# An antibody Fv against arsenate reductase

The starting design is an antibody Fv modelled against arsenate reductase from a Porticoccaceae bacterium. All structures and binding effects described here are computed, and none has been measured.

Target sequence: MTTIIYGINNCDSVQKAKRWLVENQIDFSFHDFRKDGLEHKLVLRWVGKIQWDLLLNRRGTTWRGIDQKIKNDIDGATIVNFLCDHPTVIKRPVLEHGDLLLVGFNEIDYMQLFK

Starting design: VH: EVQLQESGPSLVKPSQTLSLTCSVTGDSVSRRAWSWIRKFPGNKLEYMGYIRADGITYYHPSLKSRISITRDTSKNQHYLQLSSVTTEDTATYYCANLGLGYWGEGTLVTVSA VL: DIVLTQSPATLSVTPGDSVSLSCRASQSVDDYLHWYQQKSHESPRLLIKYASILESGIPSRFSGSGSGTDFTLSINSVETEDFGMYFCQQLGGRPLTFGGGTKLEIK

The predicted pose of the binder on its target:
Amino acid sequence: MTTIIYGINNCDSVQKAKRWLVENQIDFSFHDFRKDGLEHKLVLRWVGKIQWDLLLNRRGTTWRGIDQKIKNDIDGATIVNFLCDHPTVIKRPVLEHGDLLLVGFNEIDYMQLFK
Amino acid sequence: EVQLQESGPSLVKPSQTLSLTCSVTGDSVSRRAWSWIRKFPGNKLEYMGYIRADGITYYHPSLKSRISITRDTSKNQHYLQLSSVTTEDTATYYCANLGLGYWGEGTLVTVSA
Amino acid sequence: DIVLTQSPATLSVTPGDSVSLSCRASQSVDDYLHWYQQKSHESPRLLIKYASILESGIPSRFSGSGSGTDFTLSINSVETEDFGMYFCQQLGGRPLTFGGGTKLEIK
């Protein structure tokens, strides 16, 4: 079963998640949105595993800088293109472990997932 | 604060099994990965293996045929067994959480006839 | 196995000198590298975690830098209590491995 952490390497929550996995001797790969890109097929896989609105960081500067008309048009049909156009709006990290997806770092959620 | 304490025999005869206990206080043995490390004469450190929070173990390939790491969550302890010891297994043995940098006090084990 | 090569093996200094200790990994360990001090008959003491994060309670004269394969532990103005062995340890790959150590001794 594979474990993948997605995000941006200099993000505090991404570093915390990666370090938690290392401390617990859990193998993982890291996918950096900026170095490795963010393909439509990857985001499509995520939205098949979790409700897409849970991926959105509505509290960050990226979200605040987006035109309100664009925000109002976000739905299930547009979300994949939207996230690929604005990857920094995605809550970080995204953990993919087999068929399961966690968003954001929460130690209790990680402990339960790897129990 | 997390504390680790090794216990067990200080003298073991060749061909016997070395058995050590690590007692953990201040944290749960079921919440972390716990490792065994030994330091040989001459200050060489060797990583031996770990037991994860989920009970999965890893053993250094050079030791895999002789090593066993187990735990008892009700006693909050984890254990090292090293079979078929020789004088080359003489070392100070430590239990540790290497991710967080917690180490026990260490226990010297001498393997001698 | 990921080999950690520490240099120099021995570093002789006078208290008050500033020093740098090197640890080089045979392949990238990202920032998953810890630095320990170990004095005679003591357990290793964590100084620096994840290459550059100073452990709580460790004097600020200690600092760490580097990532990937090349790492440095720096001690500004060595004090008499700093003499002893220094080890790097990587957590980037299995098995976890340690460097051979640098002995910091009084000149």
């Amino acid at each position: 079963m594979t474990t993948i952490i997605y995000g941006i390497n200099n993000c505090d929550s991404v570093q915390k998640a990666k370090r938690w996995l290392v401390e617990n001797q859990i193998d993982f790969s890291f996918h950096d949105f900026r170095k490795d890109g963010l393909e439509h097929k990857l985001v499509l896989r995520w939205v098949g595993k979790i409700q897409w609105d849970l991926l959105l960081n509505r509290r960050g500067t990226t979200w605040r800088g987006i035109d309100q008309k664009i925000k109002n048009d976000i739905d299930g049909a547009t979300i994949v293109n939207f996230l690929c156009d604005h990857p920094t709006v995605i809550k970080r990290p995204v953990l993919e472990h087999g068929d399961l997806l966690l968003v954001g770092f929460n130690e209790i959620d990680y402990m339960q997932l790897f129990k | 604060e997390v504390q680790l304490q090794e216990s067990g025999p200080s003298l073991v005869k060749p061909s016997q099994t070395l058995s050590l206990t690590c007692s953990v206080t201040g944290d749960s043995v079921s919440r972390r990965a716990w490792s065994w490390i030994r330091k040989f004469p001459g200050n060489k450190l060797e990583y031996m293996g770990y037991i994860r929070a989920d009970g999965i173990t890893y053993y250094h390939p050079s030791l895999k045929s002789r090593i066993s790491i187990t735990r008892d969550t009700s006693k909050n302890q984890h254990y090292l067994q090293l079979s078929s010891v020789t004088t080359e297994d003489t070392a100070t043995y430590y239990c540790a959480n290497l991710g967080l940098g917690y180490w026990g006090e260490g226990t010297l084990v001498t393997v001698s006839a | 196995d990921i080999v950690l090569t520490q240099s120099p093996a021995t570093l002789s200094v006078t208290p008050g000198d500033s020093v740098s200790l090197s640890c080089r990994a045979s392949q990238s360990v990202d920032d998953y590298l810890h630095w320990y001090q170990q004095k005679s008959h003591e357990s290793p003491r964590l100084l620096i975690k994840y290459a550059s994060i100073l452990e709580s309670g460790i004097p600020s004269r200690f600092s760490g830098s580097g990532s990937g394969t090349d790492f440095t532990l720096s001690i500004n103005s060595v004090e008499t209590e700093d003499f002893g062995m220094y080890f790097c340890q990587q957590l980037g790959g299995r098995p976890l491995t340690f460097g051979g150590g640098t002995k910091l001794e009084i000149k």

Binder residues carry the prefix H: (heavy chain) or L: (light chain), and target residues carry none. Numbering is sequential along each chain.

The Fv sits across the end of a target helix and the loop that follows. On the helix, L:D31 forms a salt bridge with R19, L:Y50 rests on R19 and hydrogen-bonds to E23, L:Y32 and L:L91 cover V22, and H:L100 meets E23. Toward the loop, H:A33 lies against N24 and Q25, H:Y50 and H:R52 also engage Q25, and L:R94 pairs with D27. H:R32 reaches E107 on another helix.

Each mutant is built on, and compared with, the template: the best design so far.

## H:R52Q

H:R52, in CDR-H2, lies against Q25 and hydrogen-bonds to its backbone. Glutamine is predicted to diminish binding sharply. The mutant has no reliable pose, perhaps because the shorter, neutral side chain cannot maintain the backbone bond.

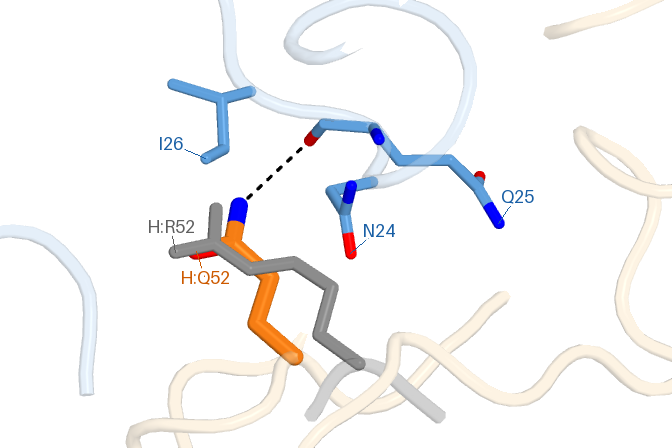
H:R52Q beside N24, Q25 and I26, with the old side chain gray, the new one orange and target residues blue. Throughout, dashed lines are the polar contacts of just the one model drawn; the description keeps to bonds found in a majority of the models.

## L:Y50T

L:Y50, in CDR-L2, contacts both R19 and E23. With threonine, the modelled interface deteriorates greatly. No dependable placement emerges, which suggests that a small, branched side chain cannot stand in for the ring.

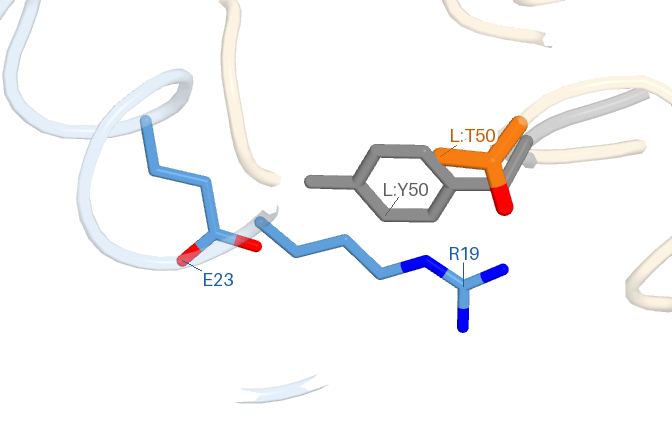
L:Y50T overlaid on the template's pose, with R19 and E23.

## H:A33V

H:A33, in CDR-H1, sets its methyl group against N24 and Q25. Valine is predicted to boost binding strongly, and this mutant becomes the template. The partners stay the same, so the two added methyl groups probably fill the space beside them more completely.

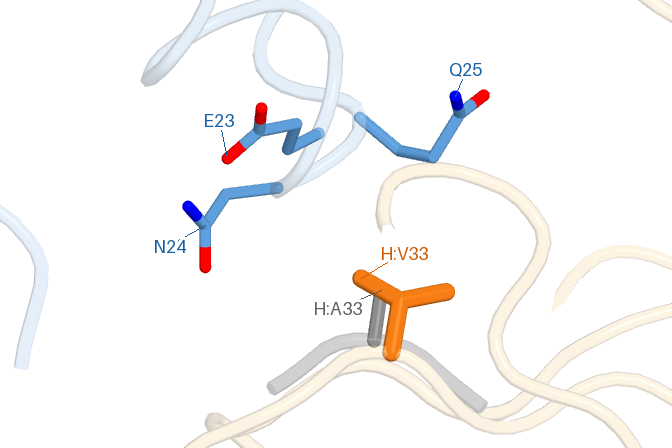
H:A33V with E23, N24 and Q25.

## H:R52V

H:R52 still holds the Q25 backbone in the new template. Its substitution by valine is predicted to be highly deleterious. The pose becomes uncertain, plausibly because valine's side chain offers neither reach nor a hydrogen-bond donor.

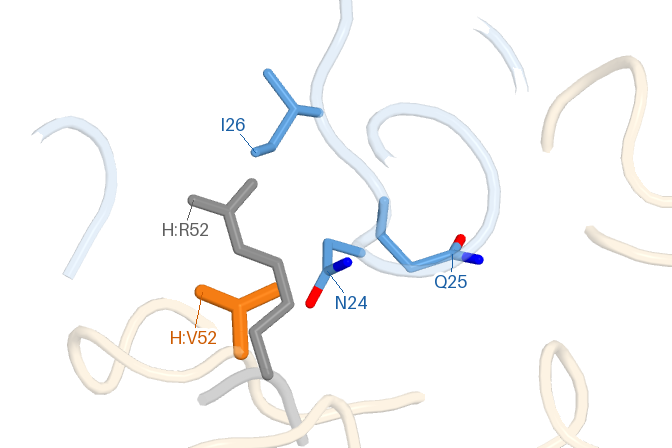
H:R52V with N24, Q25 and I26.

## H:G99A and L:Y32I

H:G99, which grazes E23, becomes alanine, while L:Y32, which covers V22, becomes isoleucine. Together they are predicted to diminish binding greatly. The new side chains lie against E23 and V22 respectively, but the salt bridge from H:R32 to E107 disappears. The fit may be subtly disturbed, though neither substitution can be blamed alone.

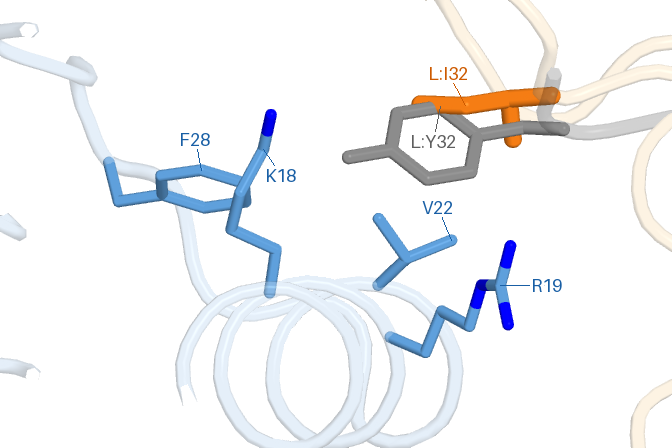
L:Y32I with K18, R19, V22 and F28.

## L:Y50W

L:Y50 now rests on R19 and E23 and hydrogen-bonds to the latter. With tryptophan the modelled interface improves, and the substitution joins the template. The indole spans R19, V22 and E23 without the hydrogen bond. Broad coverage of this helix face apparently matters more than that one polar contact.

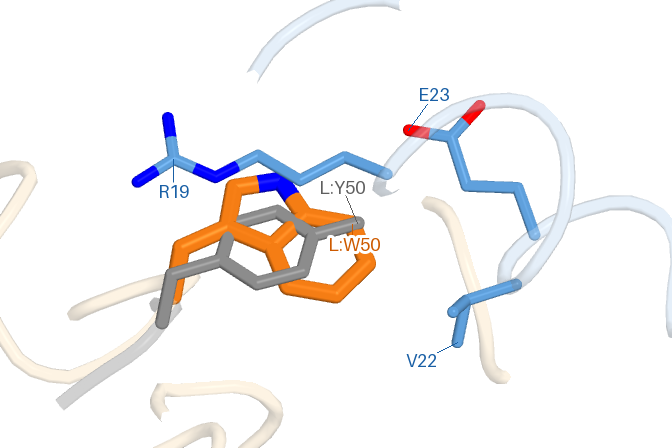
L:Y50W with R19, V22 and E23.

## H:R52L

Leucine replaces H:R52, which both leans on Q25 and bonds to its backbone. Predicted binding diminishes steeply. No trustworthy pose is found, suggesting that hydrophobic bulk cannot replace the guanidinium group.

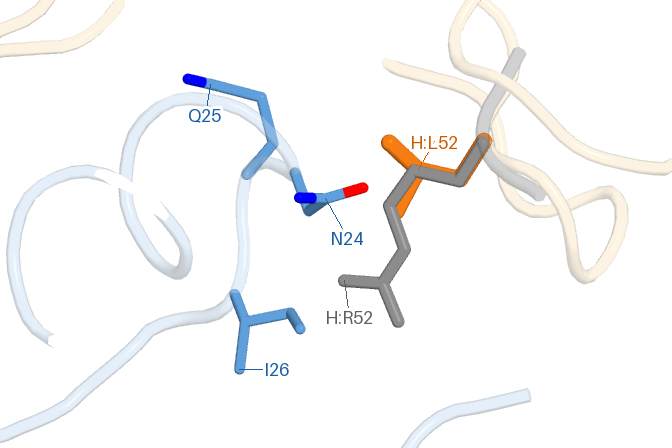
H:R52L with N24, Q25 and I26.

## H:D54R and L:L91F

H:D54 brushes F114, and L:L91 now makes only glancing contact with V22 and Q25. Changing them to arginine and phenylalanine is predicted to be strongly deleterious. The Fv has no well-defined position. Either larger side chain might crowd the interface, or the charge reversal might be unsuitable, but these effects cannot be separated.

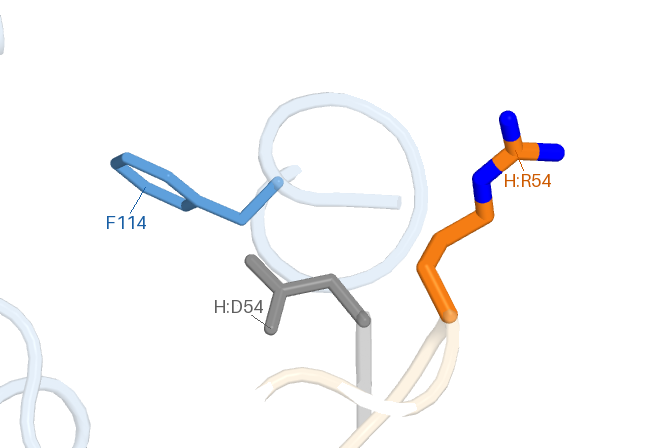
H:D54R overlaid on the template's pose, with F114.

## H:R52N

Asparagine takes the place of H:R52 at the Q25 backbone. The modelled interface deteriorates severely. H:N52 makes no persistent contact with the target. Its amide can donate hydrogen bonds, but probably sits too far away to do so here.

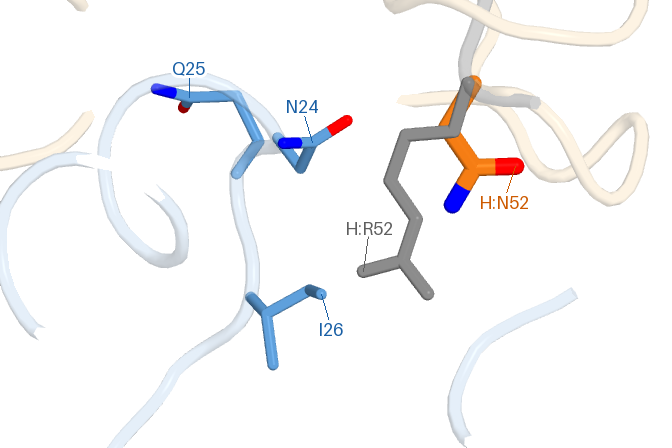
H:R52N with N24, Q25 and I26.

## H:V33Q

H:V33 fits against N24 and Q25. Glutamine here is predicted to diminish binding drastically. The complex lacks a convincing pose, and a space that suits valine may be too tight for a longer, polar side chain.

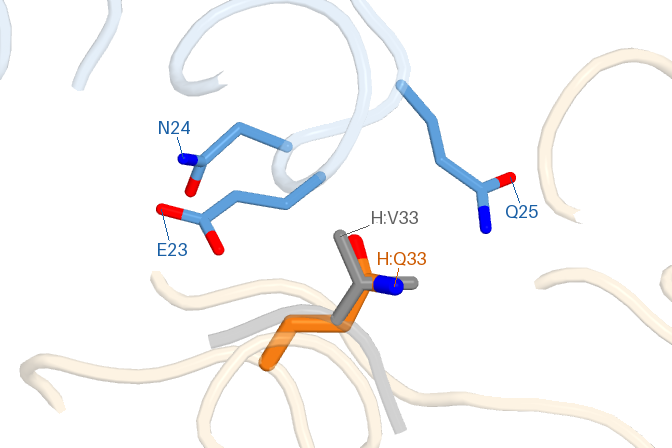
H:V33Q with E23, N24 and Q25.

## H:Y50L

H:Y50, in CDR-H2, lies alongside Q25. Leucine is predicted to be about neutral, and the template keeps tyrosine. Leucine also rests on Q25, so this contact does not seem to require an aromatic ring.

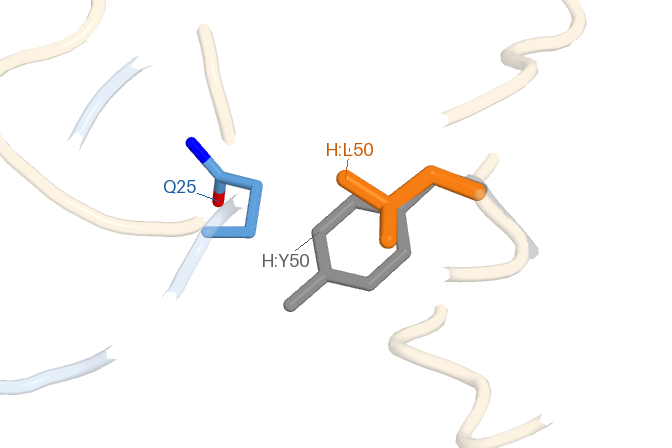
H:Y50L with Q25.

## H:Y50S

Serine replaces the same H:Y50 ring beside Q25. This substitution is predicted to be deleterious. Serine gains a hydrogen bond to Q25 but gives up the packing, which appears to be the more valuable interaction.

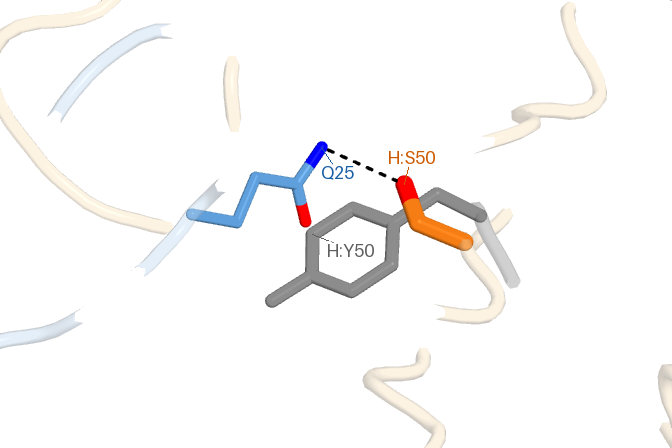
H:Y50S with Q25.

## L:W50Q

L:W50 covers R19, V22 and E23. With glutamine, computed binding diminishes sharply. The pose is unresolved, consistent with a need for a broad, rigid surface against the helix.

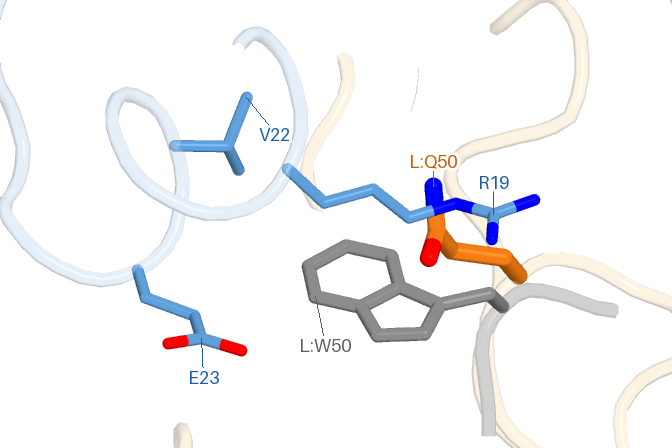
L:W50Q overlaid on the template's pose, with R19, V22 and E23.

## H:R31G and L:R94Y

H:R31 skims N24 and M111, whereas L:R94 hydrogen-bonds to Q25 and forms a salt bridge with D27. When they become glycine and tyrosine, the modelled interface deteriorates greatly. No reliable pose remains. Losing the charge opposite D27 is a plausible cause, although the glycine may contribute too.

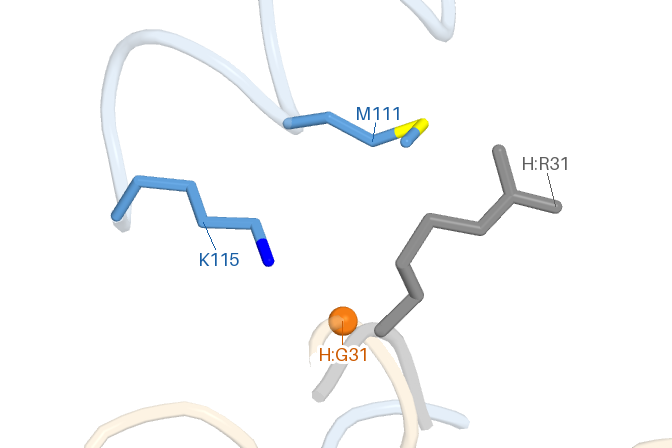
H:R31G overlaid on the template's pose, with M111 and K115.

## L:D31N

L:D31, in CDR-L1, forms a salt bridge with R19. Asparagine leaves predicted binding essentially unchanged and is not carried forward. It hydrogen-bonds to Q15 instead, so either the new bond compensates or the salt bridge adds little.

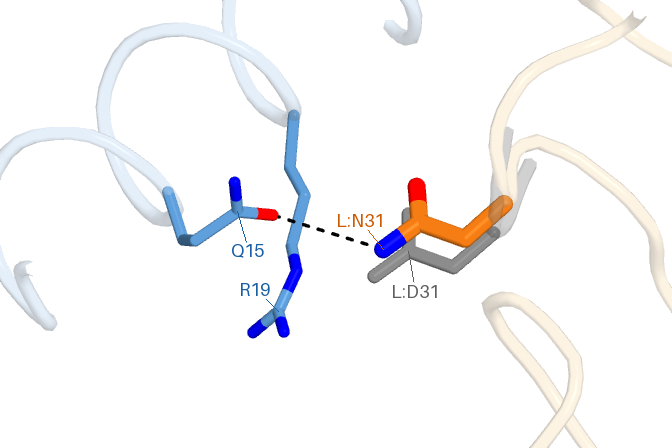
L:D31N with Q15 and R19.

## L:W50N

Asparagine replaces the L:W50 indole that spans R19, V22 and E23. The change is predicted to be highly deleterious. Of the three contacts only R19 survives, and the Fv shifts on the target. The ring probably helps set the binder's orientation.

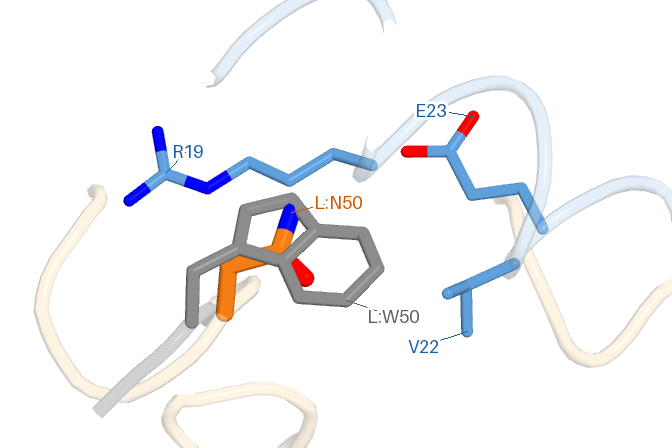
L:W50N with R19, V22 and E23.

## L:L96G

L:L96, in CDR-L3, is in marginal contact with Q25. Glycine is predicted to diminish binding. The position retains no stable target contact, although L:R94 gains a hydrogen bond to the Q25 backbone. The contacts do not readily explain the loss; glycine may loosen the loop or leave a cavity.

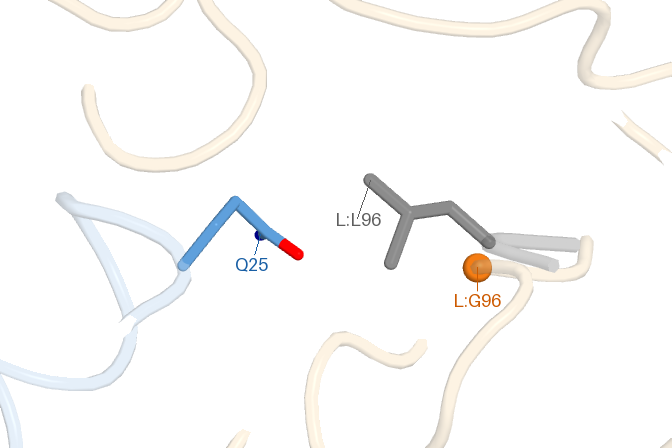
L:L96G with Q25.

## H:Y50Q and H:L100R

H:Y50, which lies on Q25, becomes glutamine, and H:L100, which now only grazes E23 from CDR-H3, becomes arginine. The pair is predicted to be beneficial and enters the template. H:Q50 keeps the packing on Q25 and adds a hydrogen bond, and L:L96 also settles against Q25. H:R100 runs along E23 and forms salt bridges with both E23 and E107. Better charge matching and a closer fit around Q25 could each contribute, so neither substitution earns the credit alone.

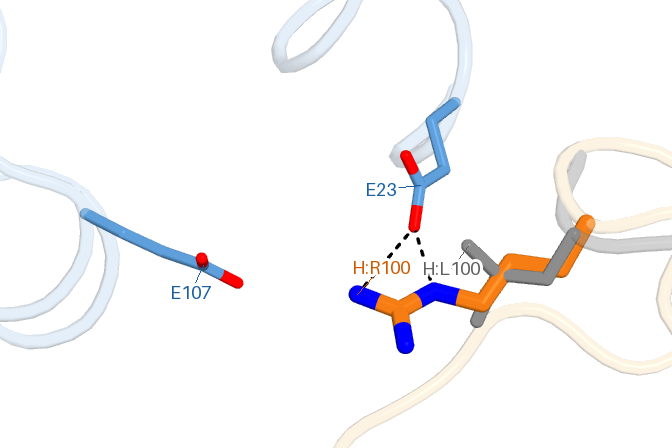
H:L100R with E23 and E107.

## The final design

The best design overall carries H:A33V, H:Y50Q, H:L100R and L:Y50W. It is predicted to bind far better than the starting design, and its interface is modelled with confidence.

Final sequence: VH: EVQLQESGPSLVKPSQTLSLTCSVTGDSVSRRVWSWIRKFPGNKLEYMGQIRADGITYYHPSLKSRISITRDTSKNQHYLQLSSVTTEDTATYYCANLGRGYWGEGTLVTVSA VL: DIVLTQSPATLSVTPGDSVSLSCRASQSVDDYLHWYQQKSHESPRLLIKWASILESGIPSRFSGSGSGTDFTLSINSVETEDFGMYFCQQLGGRPLTFGGGTKLEIK

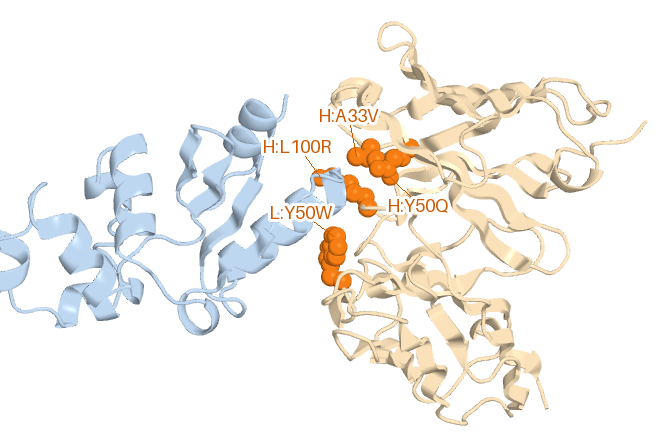
The final complex, with the target pale blue, the binder pale orange and the side chains that differ from the start as orange spheres.

## What this target wants from a binder

The predictions favor a binder that surrounds Q25. At H:52 they favor arginine, which reaches the target backbone, far above glutamine, asparagine, valine or leucine. At H:33, compact, hydrophobic valine is preferred to both alanine and glutamine. H:50 is more tolerant, provided the side chain is large enough to lie against Q25, and L:96 fares better as leucine than as glycine.

Over R19 and V22, the predictions favor a large aromatic at L:50, with tryptophan ahead of tyrosine. Opposite the acidic residues they appear to favor arginines, L:R94 for D27 and H:R100 for E23 and E107, though both inferences rest on double mutants. The negative charge at L:31 seems dispensable.

The changes to avoid, by these predictions, are shortening H:R52, placing a small or polar non-aromatic residue at L:50, putting a long polar one at H:33, and trading the packing at H:50 for a lone hydrogen bond.